Biochemist: A tryptophan lies among the charged side chains of one helix in our target, a bacterial abortive phage resistance protein. How does a 63-residue minibinder meet that surface?

Target: MGTDDLHHKRKRQKEDGYDRSGANRRPKRERFLIVCEGEKTEPNYFRAFPVKTDVIDLDIQGEGKNTLSLVKEAVRLQEQAADRGTPYVQVWCVFDRDSFSKDQFNEAIALCERKRIRYAFTNEAFELWYLLHFAFVDTALSRDQYKDKLSEYLCQEYRKADPGIYALLAELGNQHLAIRWAKELRKFHFHRDGKHDPCMQNPSTTVHELVDILNQYLIDEE

Starting binder: SILNFILKILRKEAKYLEKEIEKYLKLYDEKGYWTKDEIEKINELNGKKHIVRNAIYQTEKLL

Here is the predicted structure of the unmutated complex.
């Protein structure tokens, strides 16, 4: 019964809130940093979440950097914000296994853990997270297979950087199922292998963990 | 109109399928897993829901 989640990170404390007595300032929004490997694909998805912008400040960066360089940039941005007195309450790196070496991928994860940066990885491609909105996927797929299957489910050609992708998934797919499918997929690998091994376990993703958190900040629905 | 009649039928079916799927989501939250038979049933229900939702989406574009 491997139901354990990767939510081992300690609660962050806001440093700039300590001496605000007497200020006529409005309560500060919680600042989240999400640093994405892709310049457009992942940022387009995460920026479309209809969050309460008076409660949360989503800072989403599409870096176009490979896995380890991406995490180093996230560390720099995290430290820069802290130095300015506007620290992030959470920092996330979003990256794929894709074309990086095992050592680079594992080193990026280790750096995230040392710097208290959370990560939402996907093996092999971010499109796995999209596909899970439509079906449970437990076999490795090629990039062409992801594109073909998504095009079929969306009843239109899947375009990698479609700015409307969040809305299409919400309309045609099922995010609540996707979250649980991602959990089941992680359990499937853990049950088989006796450990979590993001680099070797294809397909798998932890994007659902970030989505779960963002869903806590969604605007109220009718 | 015929399109509105069709939409009414499709929306009713989508809501039924969503409620059936919700039972499995609650079951997962209670016991922490799904059996193979449950996964198969969920896939069947979600596949049907997708077909119905797509039909709604395409029909609404005609209005």
């Amino acid at each position: 019964m491997g139901t354990d989640d990767l939510h081992h990170k300690r609660k962050r404390q806001k440093e700039d809130g300590y001496d605000r007595s007497g200020a006529n300032r409005r309560p500060k929004r919680e600042r989240f940093l999400i640093v994405c490997e892709g310049e457009k694909t992942e940022p387009n998805y995460f920026r479309a979440f209809p969050v309460k912008t008076d409660v949360i400040d989503l800072d989403i960066q599409g870096e176009g950097k490979n896995t380890l360089s991406l995490v180093k940039e996230a560390v720099r941005l995290q430290e820069q914000a802290a130095d300015r007195g506007t620290p992030y309450v959470q920092v996330w790196c979003v990256f794929d296994r894709d074309s990086f070496s095992k050592d680079q991928f594992n080193e990026a994860i280790a750096l995230c853990e040392r710097k208290r940066i959370r990560y939402a990885f996907t093996n092999e491609a971010f499109e796995l997270w999209y596909l899970l909105h439509f079906a449970f996927v437990d076999t490795a797929l090629s990039r062409d297979q992801y594109k073909d299957k998504l095009s079929e489910y969306l009843c239109q050609e899947y375009r990698k950087a479609d700015p409307g992708i969040y809305a299409l998934l919400a309309e045609l797919g099922n995010q609540h199922l996707a979250i649980r499918w991602a959990k089941e997929l992680r359990k499937f690998h853990f049950h088989r292998d006796g450990k979590h091994d993001p680099c070797m376990q294809n397909p798998s993703t932890t994007v659902h963990e970030l989505v779960d958190i963002l869903n806590q900040y969604l605007i109220d629905e009718e | 109109s015929i399109l509105n009649f069709i939409l009414k039928i499709l929306r009713k079916e989508a809501k039924y399928l969503e409620k059936e799927i919700e039972k499995y989501l609650k079951l997962y939250d209670e016991k922490g897993y799904w059996t193979k038979d449950e996964i198969e049933k969920i896939n069947e229900l979600n596949g049907k829901k997708h077909i119905v939702r797509n039909a709604i989406y395409q029909t609404e574009k005609l209005l």

Structural biologist: Every structure and binding outcome here is a model's prediction about the interface, not a measurement. The tryptophan is W181, and all residues numbered above 100 are the target's. The binder's first helix and following loop lie along the target helix bearing L177, R180 and W181, while its second helix runs from W181 past F134 toward C155.

Biochemist: Round one swaps the binder's Y28 for glutamine, Y28Q. What does the tyrosine touch?

Structural biologist: From the first helix, it rests against R180, K183 and E184 and hydrogen-bonds to E184 and K187. The swap is predicted to be very harmful. Glutamine makes only a hydrogen bond to R180, and binder L25 loses L177. Tyrosine probably suits these long, charged side chains by offering both a flat face and a polar tip.

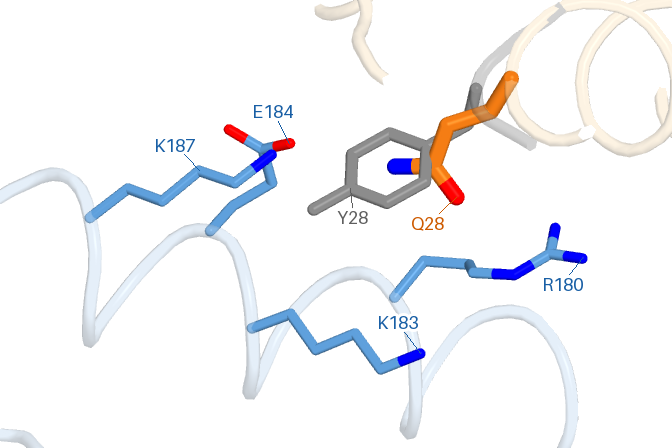
Y28Q near target R180, K183, E184 and K187, with the old side chain gray, the new one orange and target residues blue. Throughout, dashed lines are the polar contacts of just the one model drawn; the description keeps to bonds found in a majority of the models.

Biochemist: Back on the starting design, what about D29Q next door?

Structural biologist: D29 forms a salt bridge with R180. Replacing it is predicted to be severely harmful. The model finds no reliable placement for the binder, so I can only infer that the charge pair helps anchor it.

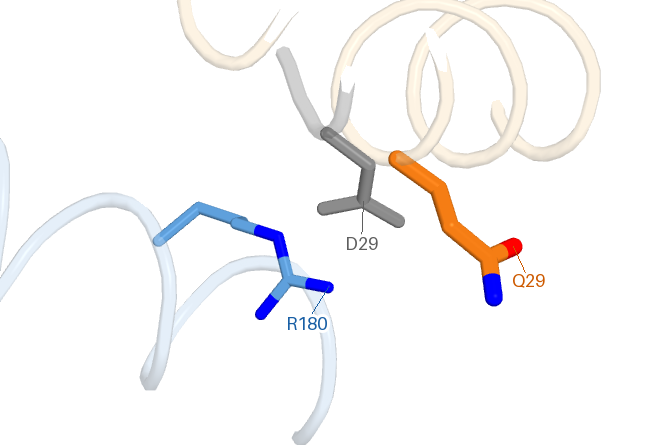
D29Q beside target R180.

Biochemist: Round three pairs I21W in the first helix with Y33N in the loop.

Structural biologist: I21 just grazes N174, and Y33 brushes E184 and K187. Together the swaps are predicted to be very harmful, leaving the binder's position uncertain. Such light contacts don't explain so large a loss.

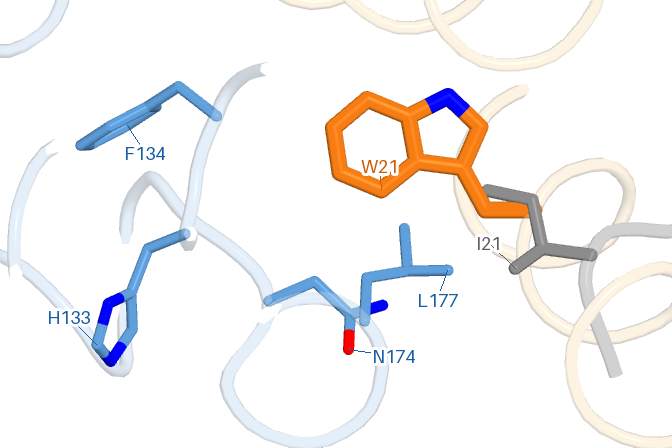
I21W with target H133, F134, N174 and L177.

Biochemist: And Y28W with I42Q and N43D, both in the second helix?

Structural biologist: Y28 has its bonds to E184 and K187, I42 lies against L177 and W181, and N43 skims F136 and W181. The prediction is strongly harmful, with no dependable complex. A bulkier ring or added polarity beside hydrophobic residues could be responsible.

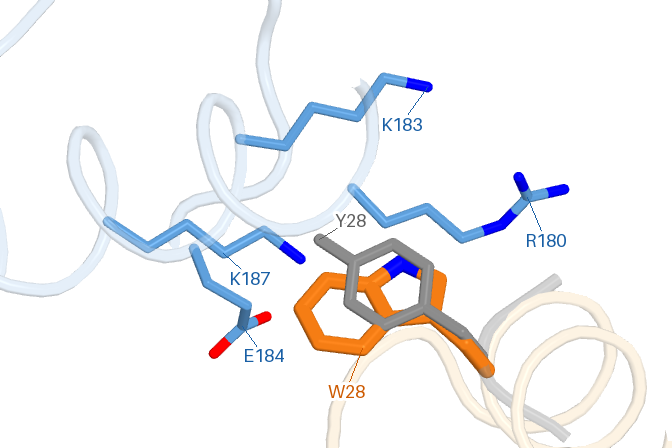
Y28W, with the variant overlaid on the earlier design's pose, near target R180, K183, E184 and K187.

Biochemist: Round five is Y57R, far along the second helix.

Structural biologist: Y57 hardly reaches Q156. This swap is predicted to be helpful and gives the best design so far. Arginine hydrogen-bonds to Q156, lies against E171 and L172, and forms a salt bridge with E171, while binder R53 gains L172. Its long stem and positive tip seem to suit a leucine beside an acid.

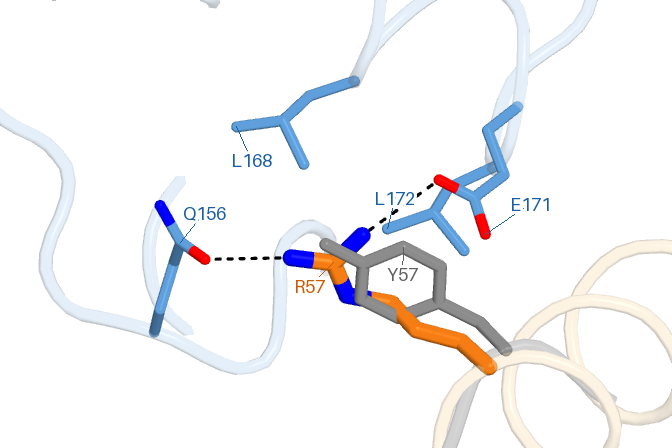
Y57R among target Q156, L168, E171 and L172.

Biochemist: Keeping R57, what do T59I and E60K do near that helix's end?

Structural biologist: T59 has no lasting target contact, and E60 sits near the similarly negative E171. The pair is predicted to be helpful, and both carry forward. Neither new residue holds a steady contact. Less repulsion may contribute, as may isoleucine's better helix propensity, but the effects aren't separated.

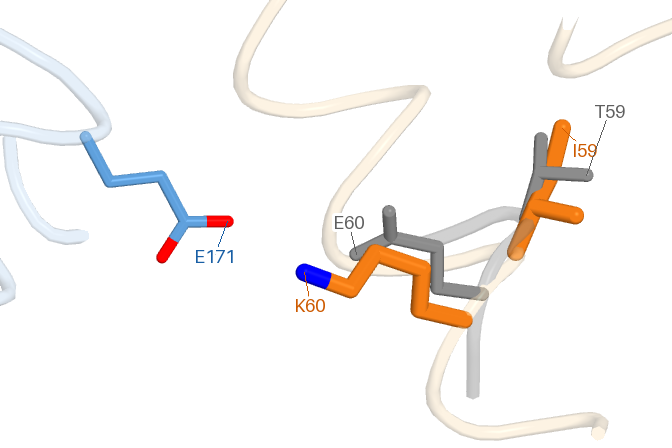
E60K and T59I with target E171.

Biochemist: Round seven combines I42A, H50V and the reversal K60E, all in the second helix.

Structural biologist: Here I42 touches L177, and K60 has no partner. H50 sits against F134, Y153 and L172 and bonds to the Y153 backbone. The combination is predicted to be helpful, becoming the best design so far. A42 only brushes L177 and W181, V50 keeps F134, and E60 again faces E171. Elsewhere, binder I21 gains L177, N43 gains A135, and I39 trades W181 for F136. Smaller side chains may let the helices settle differently, outweighing any restored repulsion.

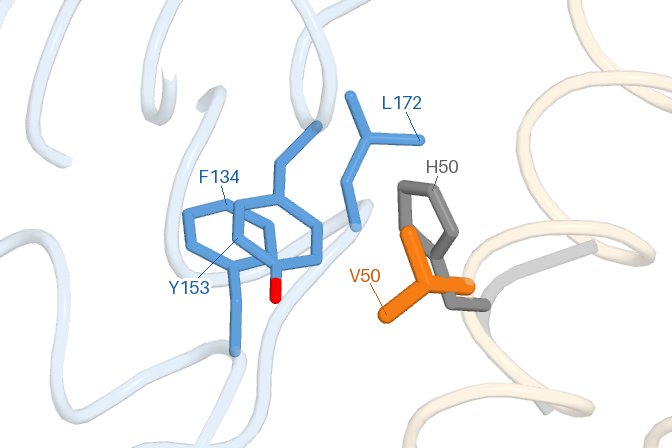
H50V beside target F134, Y153 and L172.

Biochemist: On that design, how do Y28L, N46D and K49L fare?

Structural biologist: Y28 still bonds to E184 and K187. Midway along the second helix, N46 touches L177 and hydrogen-bonds to the H133 and F134 backbone, while K49 bonds to the G173 backbone. These swaps are predicted to be very harmful. All those bonds vanish: L28 grazes R180, D46 keeps only L177, and L49 has no stable partner. None of the new side chains normally donates a hydrogen bond, which plausibly matters.

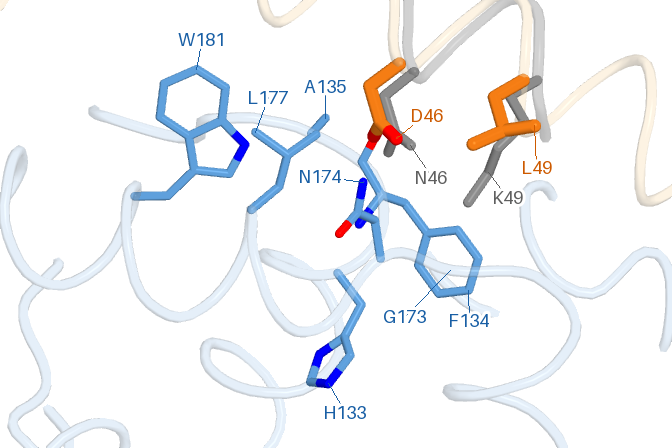
N46D and K49L near target H133, F134, G173 and L177.

Biochemist: Round nine makes I39V, K49R and Q58R along the second helix.

Structural biologist: I39 touches F136 and E184, K49 has its G173 bond, and Q58 has no steady contact. The set is predicted to be harmful. V39 keeps only F136, R49 bonds to the L172 and G173 backbone, and R58 reaches C155. However, binder N43 loses A135 and N54 loses L172, so lost packing may outweigh the gains.

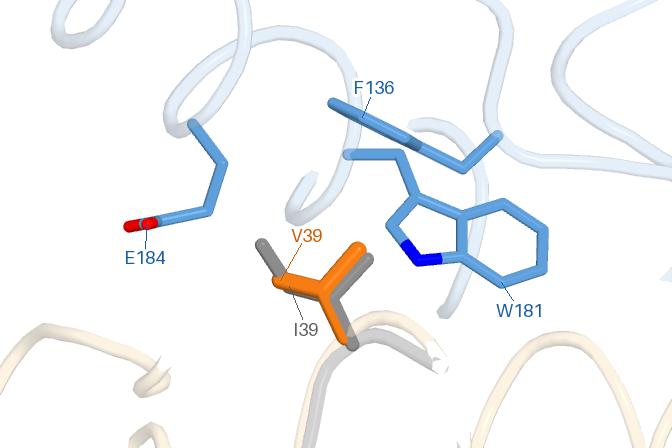
I39V with target F136, W181 and E184.

Biochemist: What about Y28D alone, again on the round seven design?

Structural biologist: The tyrosine there lies on R180 and E184, bonding to E184 and K187. Aspartate is predicted to be harmful. It makes no lasting contact, and although the binder gains some packing elsewhere, L25 loses R180 and W34 loses L177. It is probably too short to span this patch.

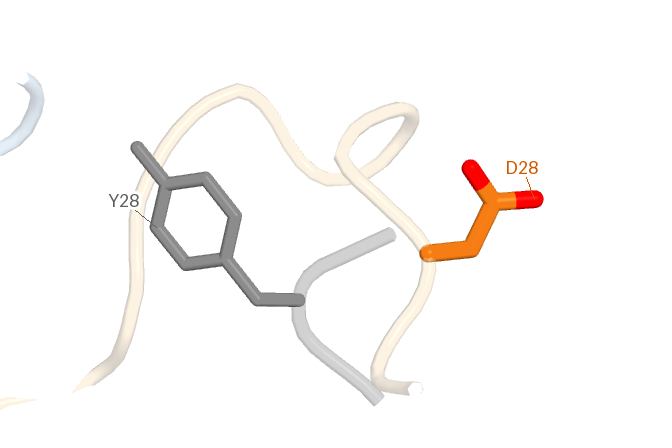
Y28D, with the old binder overlaid on the new pose and no target residue near enough to draw.

Biochemist: Round eleven puts Y33R in the loop.

Structural biologist: Y33 only skims E184 and K187. The swap is predicted to be harmless, leaving things essentially unchanged, and isn't kept. Arginine brushes the same residues plus H191, suggesting a peripheral position.

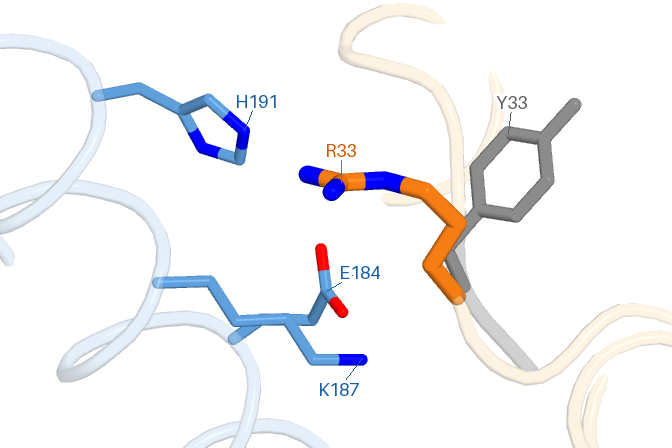
Y33R near target E184, K187 and H191.

Biochemist: And N46L, N54F and R57N together in the second helix?

Structural biologist: N46 has its backbone bonds, N54 bonds to the Y153 backbone and touches C155 and L172, and R57 engages Q156, E171 and L172. A strongly harmful effect is predicted. L46 rests on F134 and L177, F54 rests on C155, and N57 scarcely reaches E171 and L172. Hydrophobic contact apparently can't replace the lost hydrogen bonds and salt bridge, though no single swap can be blamed.

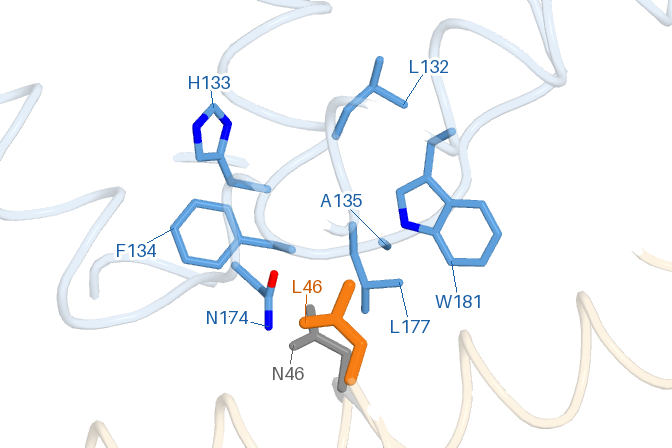
N46L among target H133, F134, L177 and W181.

Biochemist: Round thirteen is Y28A with K49D.

Structural biologist: Y28 bridges E184 and K187, and K49 reaches the G173 backbone. Changing both is predicted to be very harmful. Alanine keeps only R180, aspartate finds no steady partner, and binder N46 loses its H133 bond. Shortening both side chains probably loosens both helices' hold.

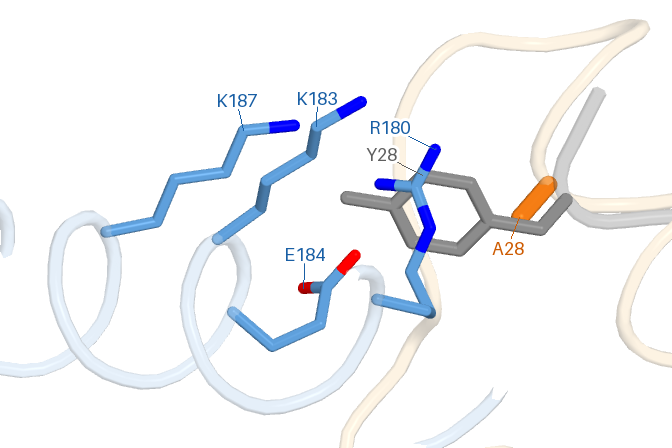
Y28A facing target R180, K183, E184 and K187.

Biochemist: What happens with I39L and N46W?

Structural biologist: I39 lies on F136 and E184, while N46 bonds to H133 and F134 beside L177. The pair is predicted to be severely harmful. Yet L39 keeps both contacts, and W46 keeps the backbone bonds while touching F134, G173, N174, L177 and W181. Those contacts don't explain the outcome. The big ring may displace neighbours, since binder K49 loses G173, N43 loses A135 and W34 loses L177.

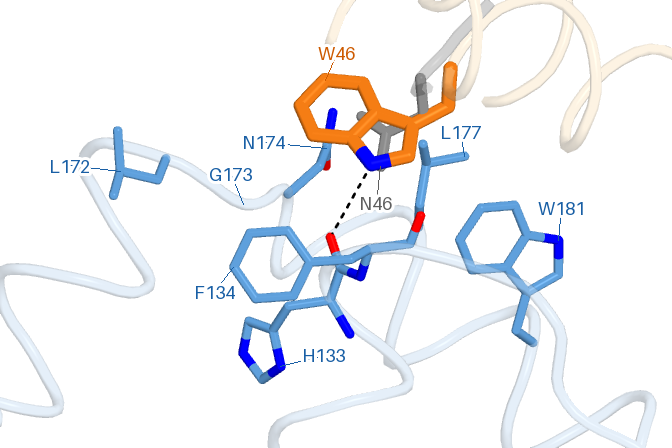
N46W among target H133, F134, G173, L177 and W181.

Biochemist: Round fifteen combines L25F, N46Y and K49G.

Structural biologist: L25, in the first helix, nestles against H176, L177 and R180, while N46 and K49 hold the target's backbone. This round is predicted to be very harmful, with no trustworthy placement. Crowding by the rings, or a helix weakened by glycine, could contribute.

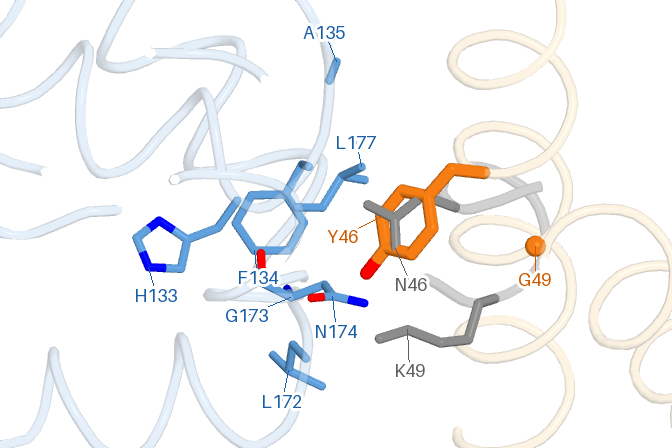
N46Y and K49G near target H133, F134, G173 and L177.

Biochemist: Which design comes out best overall?

Structural biologist: The one from round seven, carrying I42A, H50V, Y57R and T59I. It is predicted to bind far better than the start, with a confidently modelled interface.

Its sequence: SILNFILKILRKEAKYLEKEIEKYLKLYDEKGYWTKDEIEKANELNGKKVIVRNAIRQIEKLL

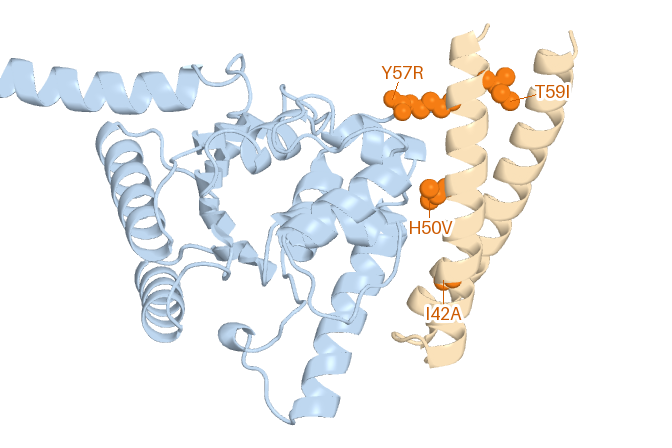
The final complex, with the target pale blue, the binder pale orange and side chains that differ from the start as orange spheres.

Biochemist: So what does this target want from a binder?

Structural biologist: The predictions favor tyrosine at 28 for E184 and K187, aspartate at 29 for R180, and arginine at 57 for Q156, E171 and L172. Single swaps support each. Hydrophobic L25 and W34 cover the area around L177 and W181, and I39 meets F136, though W34 is never varied.

Combined swaps suggest keeping hydrogen-bond donors for the target's exposed backbone, namely asparagine at 46 and 54 and lysine at 49, with small side chains at 42 and 50. The predictions argue against replacing Y28, neutralizing D29, putting large rings at 46, or trading those backbone bonds for hydrophobic bulk.